# Recognition of a quinol monooxygenase by an antibody Fv

A valine on a β-strand of the quinol monooxygenase from *Larsenimonas* offered an antibody two kinds of contact: a nonpolar side chain to pack against and a backbone available for hydrogen bonding. Around it lay acidic residues and a hydrophobic patch that extended onto a helix. All structures and effects on binding in this account were computed, and none was measured.

Target sequence: MSITVIATIEAEEAHEKTVEKALRDVVSPSRDDAGCEMYVLSRDEDNSSLFVMLERWKDRSALKAHEQTPHYKTLMSTLKGKLVSVDIQVLDVLI

Starting Fv: VH: QVQLQESGPGLVKPSETLSLTCTVSGGSGSISRFNVGWIRQPPGKGLEWIGSIDRNGKTNYNPSLKSRVTISVDTSKNQFSLKMNSMTAADTAVYYCARIGRIYDLFNPGKESLFFLYWGQGTLVTVSS VL: QSALTQPPSVSGAPGQRVAISCTGSSALIGEDNPVHWYQQLPRTAPKLLIYGTDFRRSGVPDRFSGSQSGTSASLVITGLQPEDEADYFCQSYEESKKRHVFGTGTKVTVL

Computed backbone of the complex, before any changes:
């Protein structure tokens, strides 16, 4: 069953640019991961430190494999200690 | 800069209901995107968590207060509300709202921690006849 | 029980090191339960200093640091300054019960 992931990520003010760069850099390799159907980075129009990654995956196995990739692990390492909030929703696609 | 501001009566009579609002401003976008907690501090004493509400409207309350507390959100006004019934002198405190921040371990999704990222300035509520 | 215990007070002269302990059960402090720290200056709201055990908020001087081992966490202030005189609280989040627990608080006095 296809899934949607909504990752809402708020950076520490001092790290806003570093966080944005890391998030931008992960998009292209993530789109090449097996089972990736969508991977789109957005920023809140009022809060420049607030980012949303909107993803779609073929199934949960594909998402789990993505989380094991070098580019995902590099993202996590770079973001460590630079975020004030992370919220992740994993949703079943109904239509 | 995110700003939170508590408002409501500074004086409440015993047995009455306290009603406070927390207004969020300062470029945070829609209030429906983040979580808010309510904390109180009796004069000269420590901090006590009252309860919290997430962006889906789900509430969690301190078990010692749960029977008397209701927290709600009005997204059209960017406001969170706290209602506390049956006030007594022991409820005299400074009341704070705070935006909740979250860290979590994606390899262990049940391992998250929440903290109070931005605080309002607080409002003193005195319960006196 | 479900409490985070801190010493009621600690003191030091300017330039010295002080440490504030925060102890609790394994349900409150552990590898998966990081501790967060707040500073409350007189007549002001608390302010987040350190979250996730050791992540310093923007604008917090590097003389503030946090650590955690076993069921104990510590906030350390080196190079103590007169403006550090405040109340300090630890806090954790007990995920299994969806609740926040604050420490008993520590008054730091600069001599």
């Amino acid at each position: 069953m296809s899934i949607t992931v909504i990752a809402t990520i708020e950076a520490e003010e001092a790290h806003e640019k570093t966080v944005e760069k890391a998030l931008r850099d992960v998009v292209s390799p993530s789109r090449d991961d097996a089972g990736c159907e969508m991977y789109v980075l957005s920023r809140d129009e009022d809060n420049s430190s607030l980012f949303v990654m909107l993803e779609r995956w073929k199934d949960r196995s594909a998402l789990k494999a993505h989380e094991q990739t070098p580019h995902y692990k590099t993202l996590m390492s770079t973001l460590k200690g630079k975020l004030v909030s992370v919220d992740i929703q994993v949703l079943d696609v109904l239509i | 800069q995110v700003q939170l501001q508590e408002s409501g009566p500074g004086l409440v009579k015993p047995s009455e209901t306290l009603s406070l609002t927390c207004t969020v401003s300062g470029g945070s976008g829609s209030i429906s995107r983040f979580n808010v907690g309510w904390i109180r501090q009796p004069p000269g004493k420590g901090l006590e968590w009252i309860g919290s509400i997430d962006r889906n409207g789900k509430t969690n309350y301190n078990p010692s207060l749960k029977s008397r507390v209701t927290i709600s959100v009005d997204t059209s006004k960017n406001q969170f509300s706290l209602k506390m019934n049956s006030m007594t002198a022991a409820d005299t405190a400074v009341y704070y709202c705070a935006r909740i921040g979250r860290i979590y371990d994606l390899f262990n999704p049940g391992k998250e921690s929440l903290f109070f990222l931005y605080w309002g300035q607080g409002t003193l509520v005195t319960v006196s006849s | 029980q479900s409490a985070l215990t801190q010493p009621p007070s600690v003191s030091g002269a300017p330039g010295q090191r002080v440490a504030i302990s925060c102890t609790g059960s394994s349900a409150l402090i552990g590898e998966d339960n990081p501790v967060h720290w707040y500073q409350q200056l007189p007549r002001t709201a608390p302010k987040l200093l350190i979250y996730g055990t050791d992540f310093r908020r923007s604008g917090v001087p590097d003389r503030f640091s946090g650590s955690q081992s076993g069921t104990s966490a510590s906030l350390v202030i080196t190079g103590l300054q007169p403006e550090d005189e405040a109340d300090y609280f630890c806090q954790s989040y007990e995920e299994s019960k969806k609740r926040h627990v604050f420490g008993t608080g520590t008054k730091v006095t600069v001599l």

Antibody residues are marked HC (heavy chain) or LC (light chain), and unmarked residues belong to the target. Numbering is sequential along each chain and follows no antibody convention.

In the starting complex, CDR-H3 ran along the strand bearing Val84 and Val86 and reached the helix at Tyr72 and Met76. HC arginines paired with Glu10, Asp44 and Asp87, while CDR-L2 met the loops at Glu12 and Lys80.

## 1. Lysine in place of HC Arg33

Predicted binding by the variant with lysine in place of HC Arg33 resembled that of the parent sequence. Either residue at this CDR-H1 position formed a salt bridge with Asp44, suggesting that a flexible cation sufficed. Elsewhere, packing against Glu12 passed from LC Ser58 to LC Tyr51. The arginine was retained.

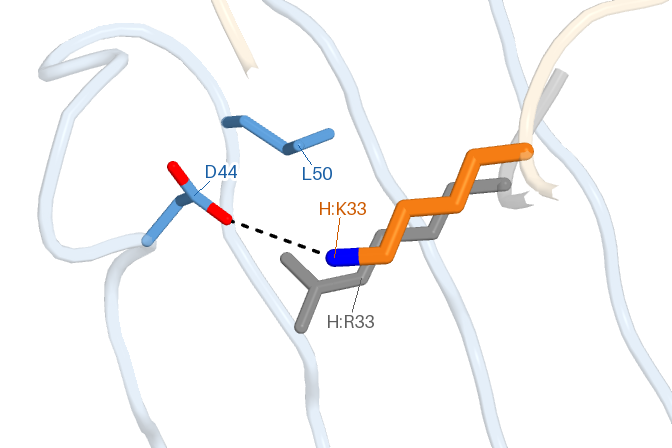
Lysine in place of HC Arg33 beside Asp44 and Leu50, with the old side chain gray, the new one orange and target residues blue. Only one of the repeated predictions is pictured each time, with dashes for its possible hydrogen bonds; the description keeps to bonds found in a majority of the models.

## 2. Asparagine in place of HC Gly101, tyrosine in place of HC Arg102

When asparagine in place of HC Gly101 and tyrosine in place of HC Arg102 were introduced into CDR-H3, predicted binding declined sharply. The glycine had grazed Val84 and Ser85, while the arginine had made main-chain hydrogen bonds with Val84 and Val86 and a salt bridge with Asp87. The variant could not be placed reliably. Crowding and lost charge were both plausible causes, but their effects could not be separated.

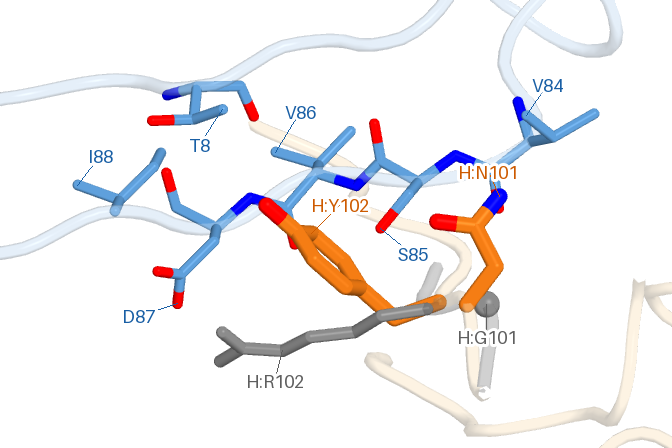
Asparagine in place of HC Gly101 and tyrosine in place of HC Arg102, overlaid on the parent pose near Thr8 and Val84 to Ile88.

## 3. Threonine in place of LC Phe55

With threonine in place of LC Phe55, the Fv was predicted to bind far less readily. The CDR-L2 ring had rested against Lys80 and Gly81, and no dependable binding geometry emerged without it. A small, polar threonine probably could not cover the lysine's aliphatic stem and the adjoining backbone as a flat ring could.

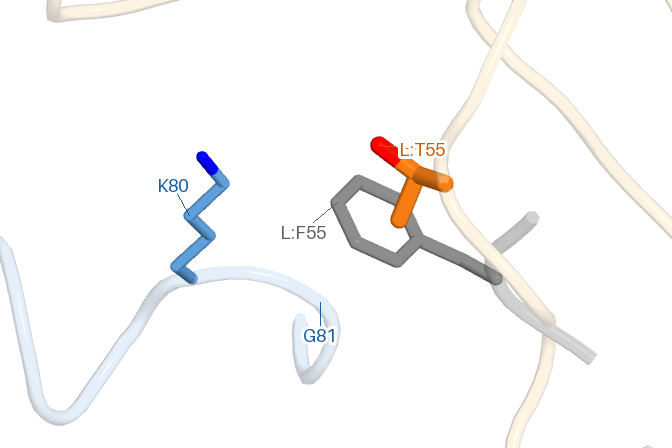
Threonine in place of LC Phe55, with Lys80 and Gly81.

## 4. Phenylalanine in place of HC Arg99

According to the prediction, the variant with phenylalanine in place of HC Arg99 bound far worse than the parent sequence. This CDR-H3 arginine had formed a salt bridge with Glu10. The variant's position was uncertain, but a neutral ring would presumably have left the carboxylate without its partner.

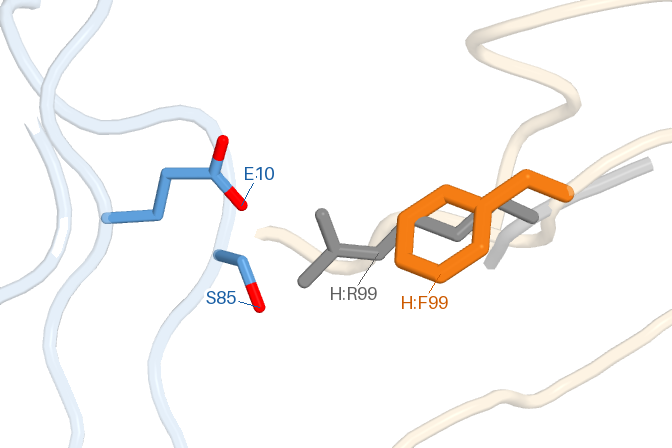
Phenylalanine in place of HC Arg99, with Glu10 and Ser85.

## 5. Valine in place of LC Arg57

Valine in place of LC Arg57 gave a much looser predicted binder than the parent sequence. From CDR-L2, the arginine had both lain against Glu12 and paired with its charge. Valine has neither the reach nor the charge for that role, which may explain why no well-defined complex resulted.

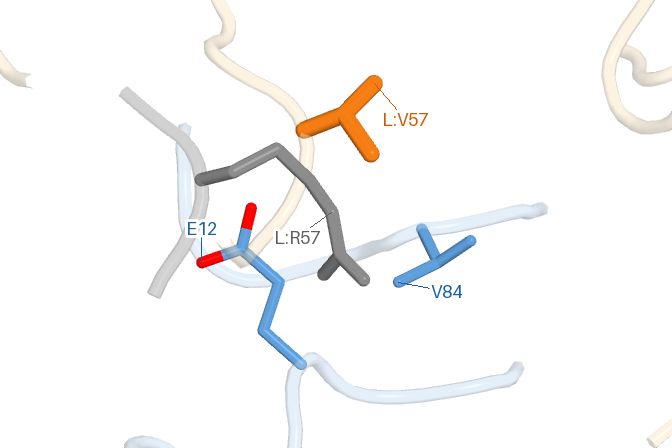
Valine in place of LC Arg57, with Glu12 and Val84.

## 6. Tyrosine in place of LC Ser58

Computed binding by the variant with tyrosine in place of LC Ser58 trailed far behind that of the parent sequence. The CDR-L2 serine had nestled against Glu12, hydrogen bonding through both backbone and side chain. The new contacts could not be assigned. Although tyrosine kept a hydroxyl, its ring probably held that group too far out for so close an approach. The starting Fv remained the parent sequence.

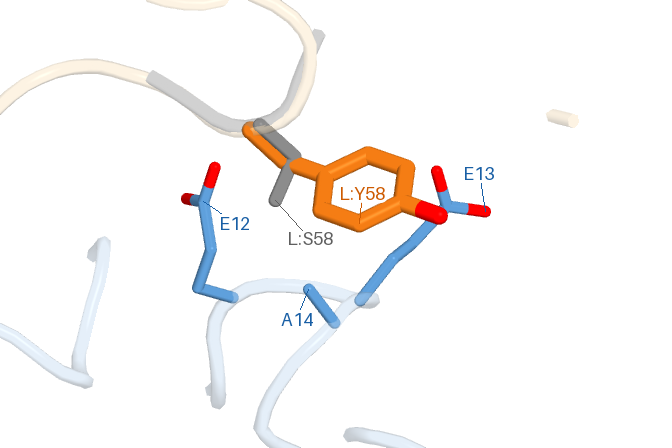
Tyrosine in place of LC Ser58, overlaid on the parent pose beside Glu12, Glu13 and Ala14.

## 7. Phenylalanine in place of HC Leu106

When phenylalanine was introduced in place of HC Leu106, predicted binding improved. The CDR-H3 leucine had touched Tyr72 and Met76 on the helix. Phenylalanine kept Met76 but exchanged Tyr72 for Val86 and Ile88 on the strand, and neighbouring HC Phe107 also came to rest on Met76. The larger ring appeared to span the nonpolar surface between helix and strand more fully. This variant became the parent sequence.

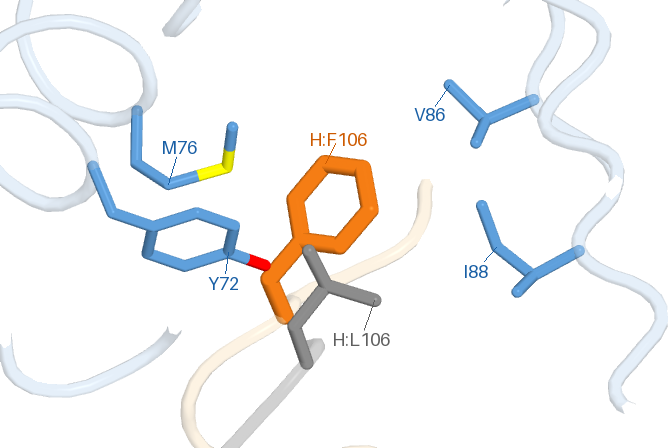
Phenylalanine in place of HC Leu106, among Tyr72, Met76, Val86 and Ile88.

## 8. Phenylalanine in place of HC Ser28, asparagine in place of HC Leu117

Carrying phenylalanine in place of HC Ser28 and asparagine in place of HC Leu117, the Fv was expected to bind much less readily. The CDR-H1 serine had only skimmed Asp44, Asn47 and Leu50, whereas the CDR-H3 leucine had packed against Val84. No trustworthy arrangement was found for the variant. Added bulk at the rim, a polar amide beside the valine, or both could have been responsible.

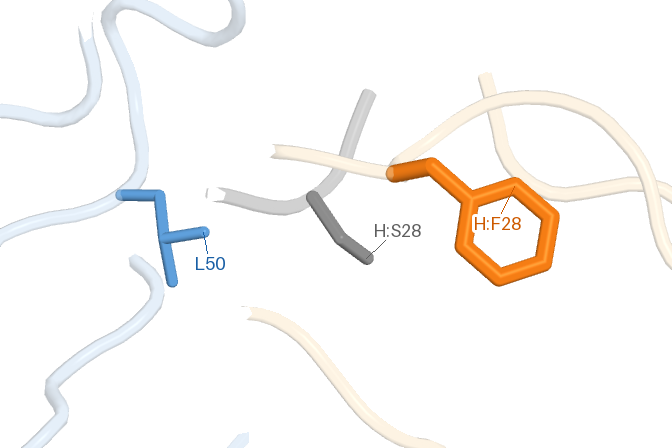
Phenylalanine in place of HC Ser28, near Leu50.

## 9. Glutamine in place of HC Gly101

The prediction had the variant with glutamine in place of HC Gly101 binding far worse than the parent sequence. Glycine's faint contact with Val84 and Ser85 did little to explain this, and the variant's placement was unresolved. There may have been no room for a side chain so near the strand, or CDR-H3 may have needed a backbone conformation that favors glycine.

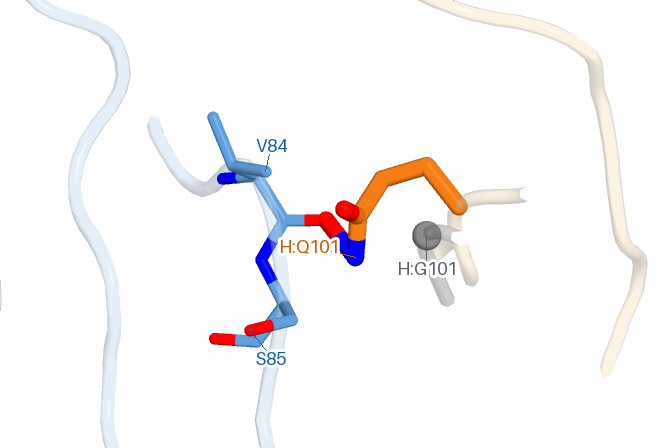
Glutamine in place of HC Gly101, beside Val84 and Ser85.

## 10. Serine in place of HC Leu117

Serine in place of HC Leu117 yielded a far looser modelled binder than the parent sequence. Leucine had lain against Val84, and the variant had no reliable orientation on the target. The short, polar serine probably removed a closely fitted hydrophobic contact, a loss that the earlier asparagine variant may have shared.

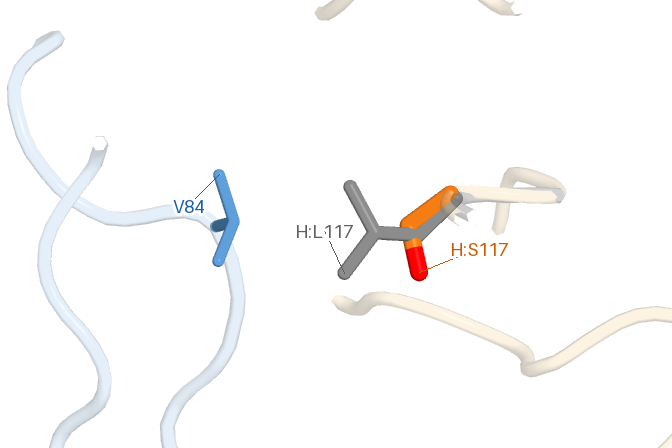
Serine in place of HC Leu117, overlaid on the parent pose next to Val84.

## 11. Arginine in place of HC Tyr104

Predicted binding by the variant with arginine in place of HC Tyr104 fell far short of that of the parent sequence. The CDR-H3 tyrosine had covered Val86 and Ile88, but the arginine's contacts could not be established. Despite the acidity of the wider site, this patch was nonpolar, and burying a charge against it was likely to be costly.

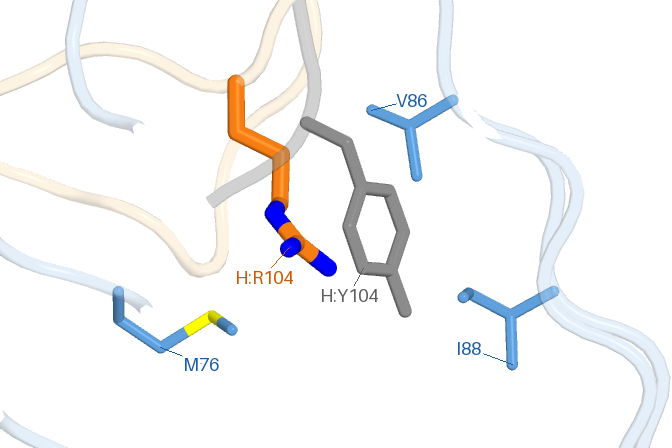
Arginine in place of HC Tyr104, overlaid on the parent pose with Met76, Val86 and Ile88.

## 12. Tryptophan in place of HC Leu117

When tryptophan was introduced in place of HC Leu117, computed binding declined. The indole still met Val84 and also reached Glu12. However, HC Phe115 lost its contact with Val84, LC Arg57 lost its salt bridge with Glu12, and the hydrogen bond from framework LC Tyr51 moved from the backbone of Leu83 to that of Gly81. The large ring seemed to fit only at its neighbours' expense, and leucine was kept.

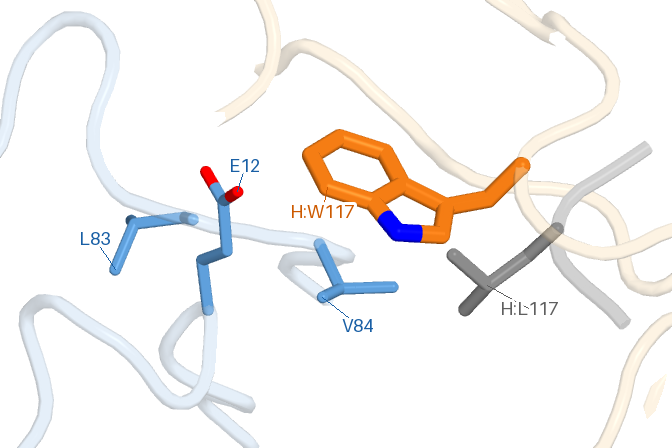
Tryptophan in place of HC Leu117, with Glu12, Leu83 and Val84.

## 13. Lysine in place of HC Arg55, arginine in place of HC Gly101

With lysine in place of HC Arg55 and arginine in place of HC Gly101, the Fv was predicted to bind far less readily. In CDR-H2, HC Arg55 had packed against Asp87 and Gln89 and formed a salt bridge with the aspartate, while the glycine had brushed Val84 and Ser85. No convincing complex emerged. Given the glutamine result, losing the glycine could have been enough, so the lysine's own effect remained unknown.

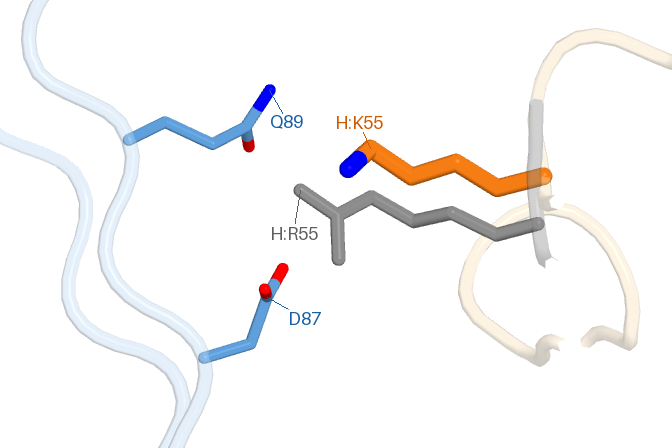
Lysine in place of HC Arg55, with Asp87 and Gln89.

## 14. Tyrosine in place of HC Phe34

According to the prediction, the variant with tyrosine in place of HC Phe34 bound better than the parent sequence. The CDR-H1 phenylalanine had made no consistent contact, whereas tyrosine hydrogen bonded to Asn47 and leaned on Leu50. HC Arg33 gained packing against Asp44 and a salt bridge with Asp46, and HC Arg55 gained a hydrogen bond to Thr8, although HC Phe107 lost contact with Lys73. The added hydroxyl plausibly anchored CDR-H1 against this polar target loop. The substitution was carried forward.

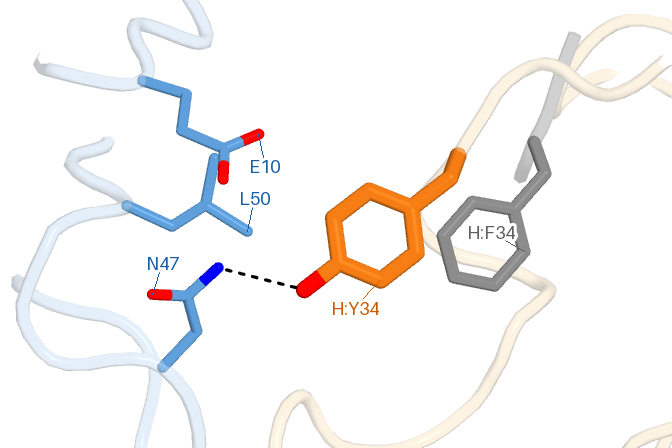
Tyrosine in place of HC Phe34, with Glu10, Asn47 and Leu50.

## 15. Lysine in place of HC Arg102, leucine in place of HC Ile103

Lysine in place of HC Arg102, together with leucine in place of HC Ile103, produced a tighter predicted binder than the parent sequence. Lysine preserved the main-chain pairing with Val84 and Val86 and the salt bridge with Asp87, but lacked arginine's additional hydrogen bond to the Val86 backbone. Neither isoleucine nor leucine engaged the target steadily. Elsewhere, LC Tyr51 gained packing against Val84. These contacts did not clearly explain the improvement, and neither substitution could be credited alone. Both were kept.

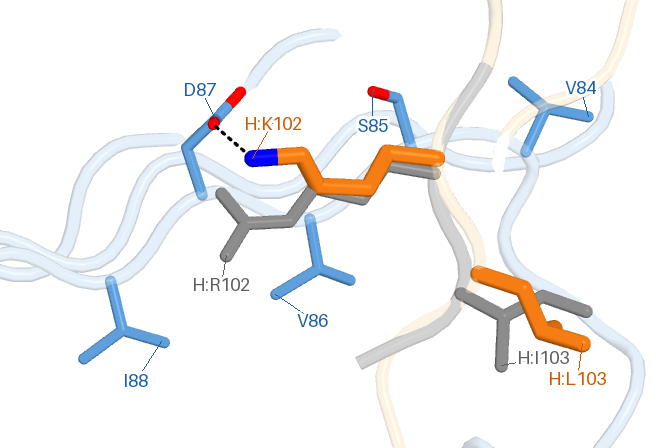
Lysine in place of HC Arg102 and leucine in place of HC Ile103, alongside Val84 to Ile88.

## 16. Valine in place of HC Leu117

Modelled binding by the variant with valine in place of HC Leu117 lagged far behind that of the parent sequence. Valine still touched Val84, yet LC Tyr51 lost its packing against Leu83 and Val84, and HC Arg33 lost its contact with Leu50. Hydrophobicity alone was apparently insufficient, and leucine's length and shape may have supported the surrounding interface. The parent sequence was unchanged.

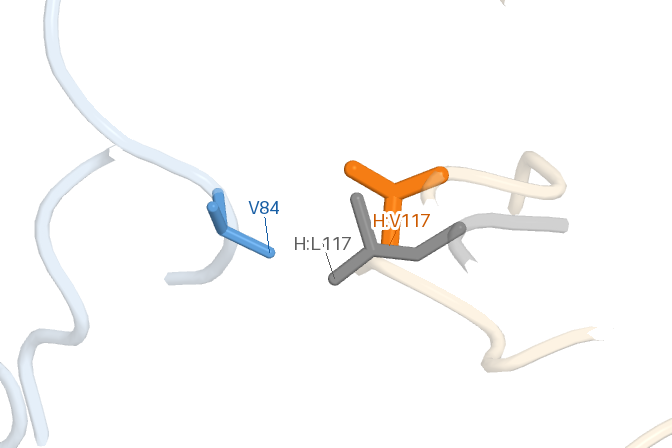
Valine in place of HC Leu117, next to Val84.

## What the predictions favored

The best design was variant 15, which was predicted to bind far better than the starting Fv. It differed from the start at HC Tyr34, HC Lys102, HC Leu103 and HC Phe106.

Final Fv: VH: QVQLQESGPGLVKPSETLSLTCTVSGGSGSISRYNVGWIRQPPGKGLEWIGSIDRNGKTNYNPSLKSRVTISVDTSKNQFSLKMNSMTAADTAVYYCARIGKLYDFFNPGKESLFFLYWGQGTLVTVSS VL: QSALTQPPSVSGAPGQRVAISCTGSSALIGEDNPVHWYQQLPRTAPKLLIYGTDFRRSGVPDRFSGSQSGTSASLVITGLQPEDEADYFCQSYEESKKRHVFGTGTKVTVL

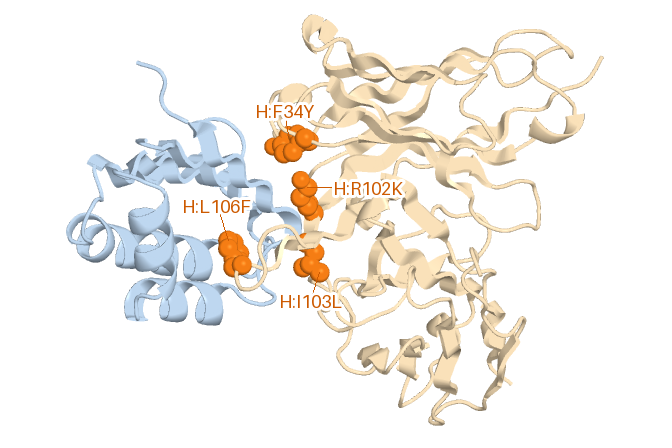
The final complex, with the target pale blue, the Fv pale orange and side chains that differ from the start as orange spheres.

At the core, the predictions favored a CDR-H3 backbone paired with Val84 and Val86, surrounded by well-fitted hydrophobic side chains. Aromatic rings at HC positions 104, 106 and 107 covered the patch formed by Met76, Leu83, Val86 and Ile88. HC Phe115, HC Leu117 and LC Tyr51 gathered around Val84, and the ring of LC Phe55 lay over Lys80 and Gly81.

Around this core, they favored cations facing carboxylates: HC Arg99 at Glu10, LC Arg57 at Glu12, HC Lys102 at Asp87, and HC Arg33 at Asp44 and Asp46. Hydroxyls were useful where their reach suited the partner, short at LC Ser58 for Glu12 and long at HC Tyr34 for Asn47.

The predictions weighed against removing the cations facing Glu10 and Glu12, putting charged or small polar residues on the packing surfaces, and adding bulk at HC Gly101 or LC Ser58. At HC position 117, they preferred leucine to every smaller, larger or more polar replacement tried.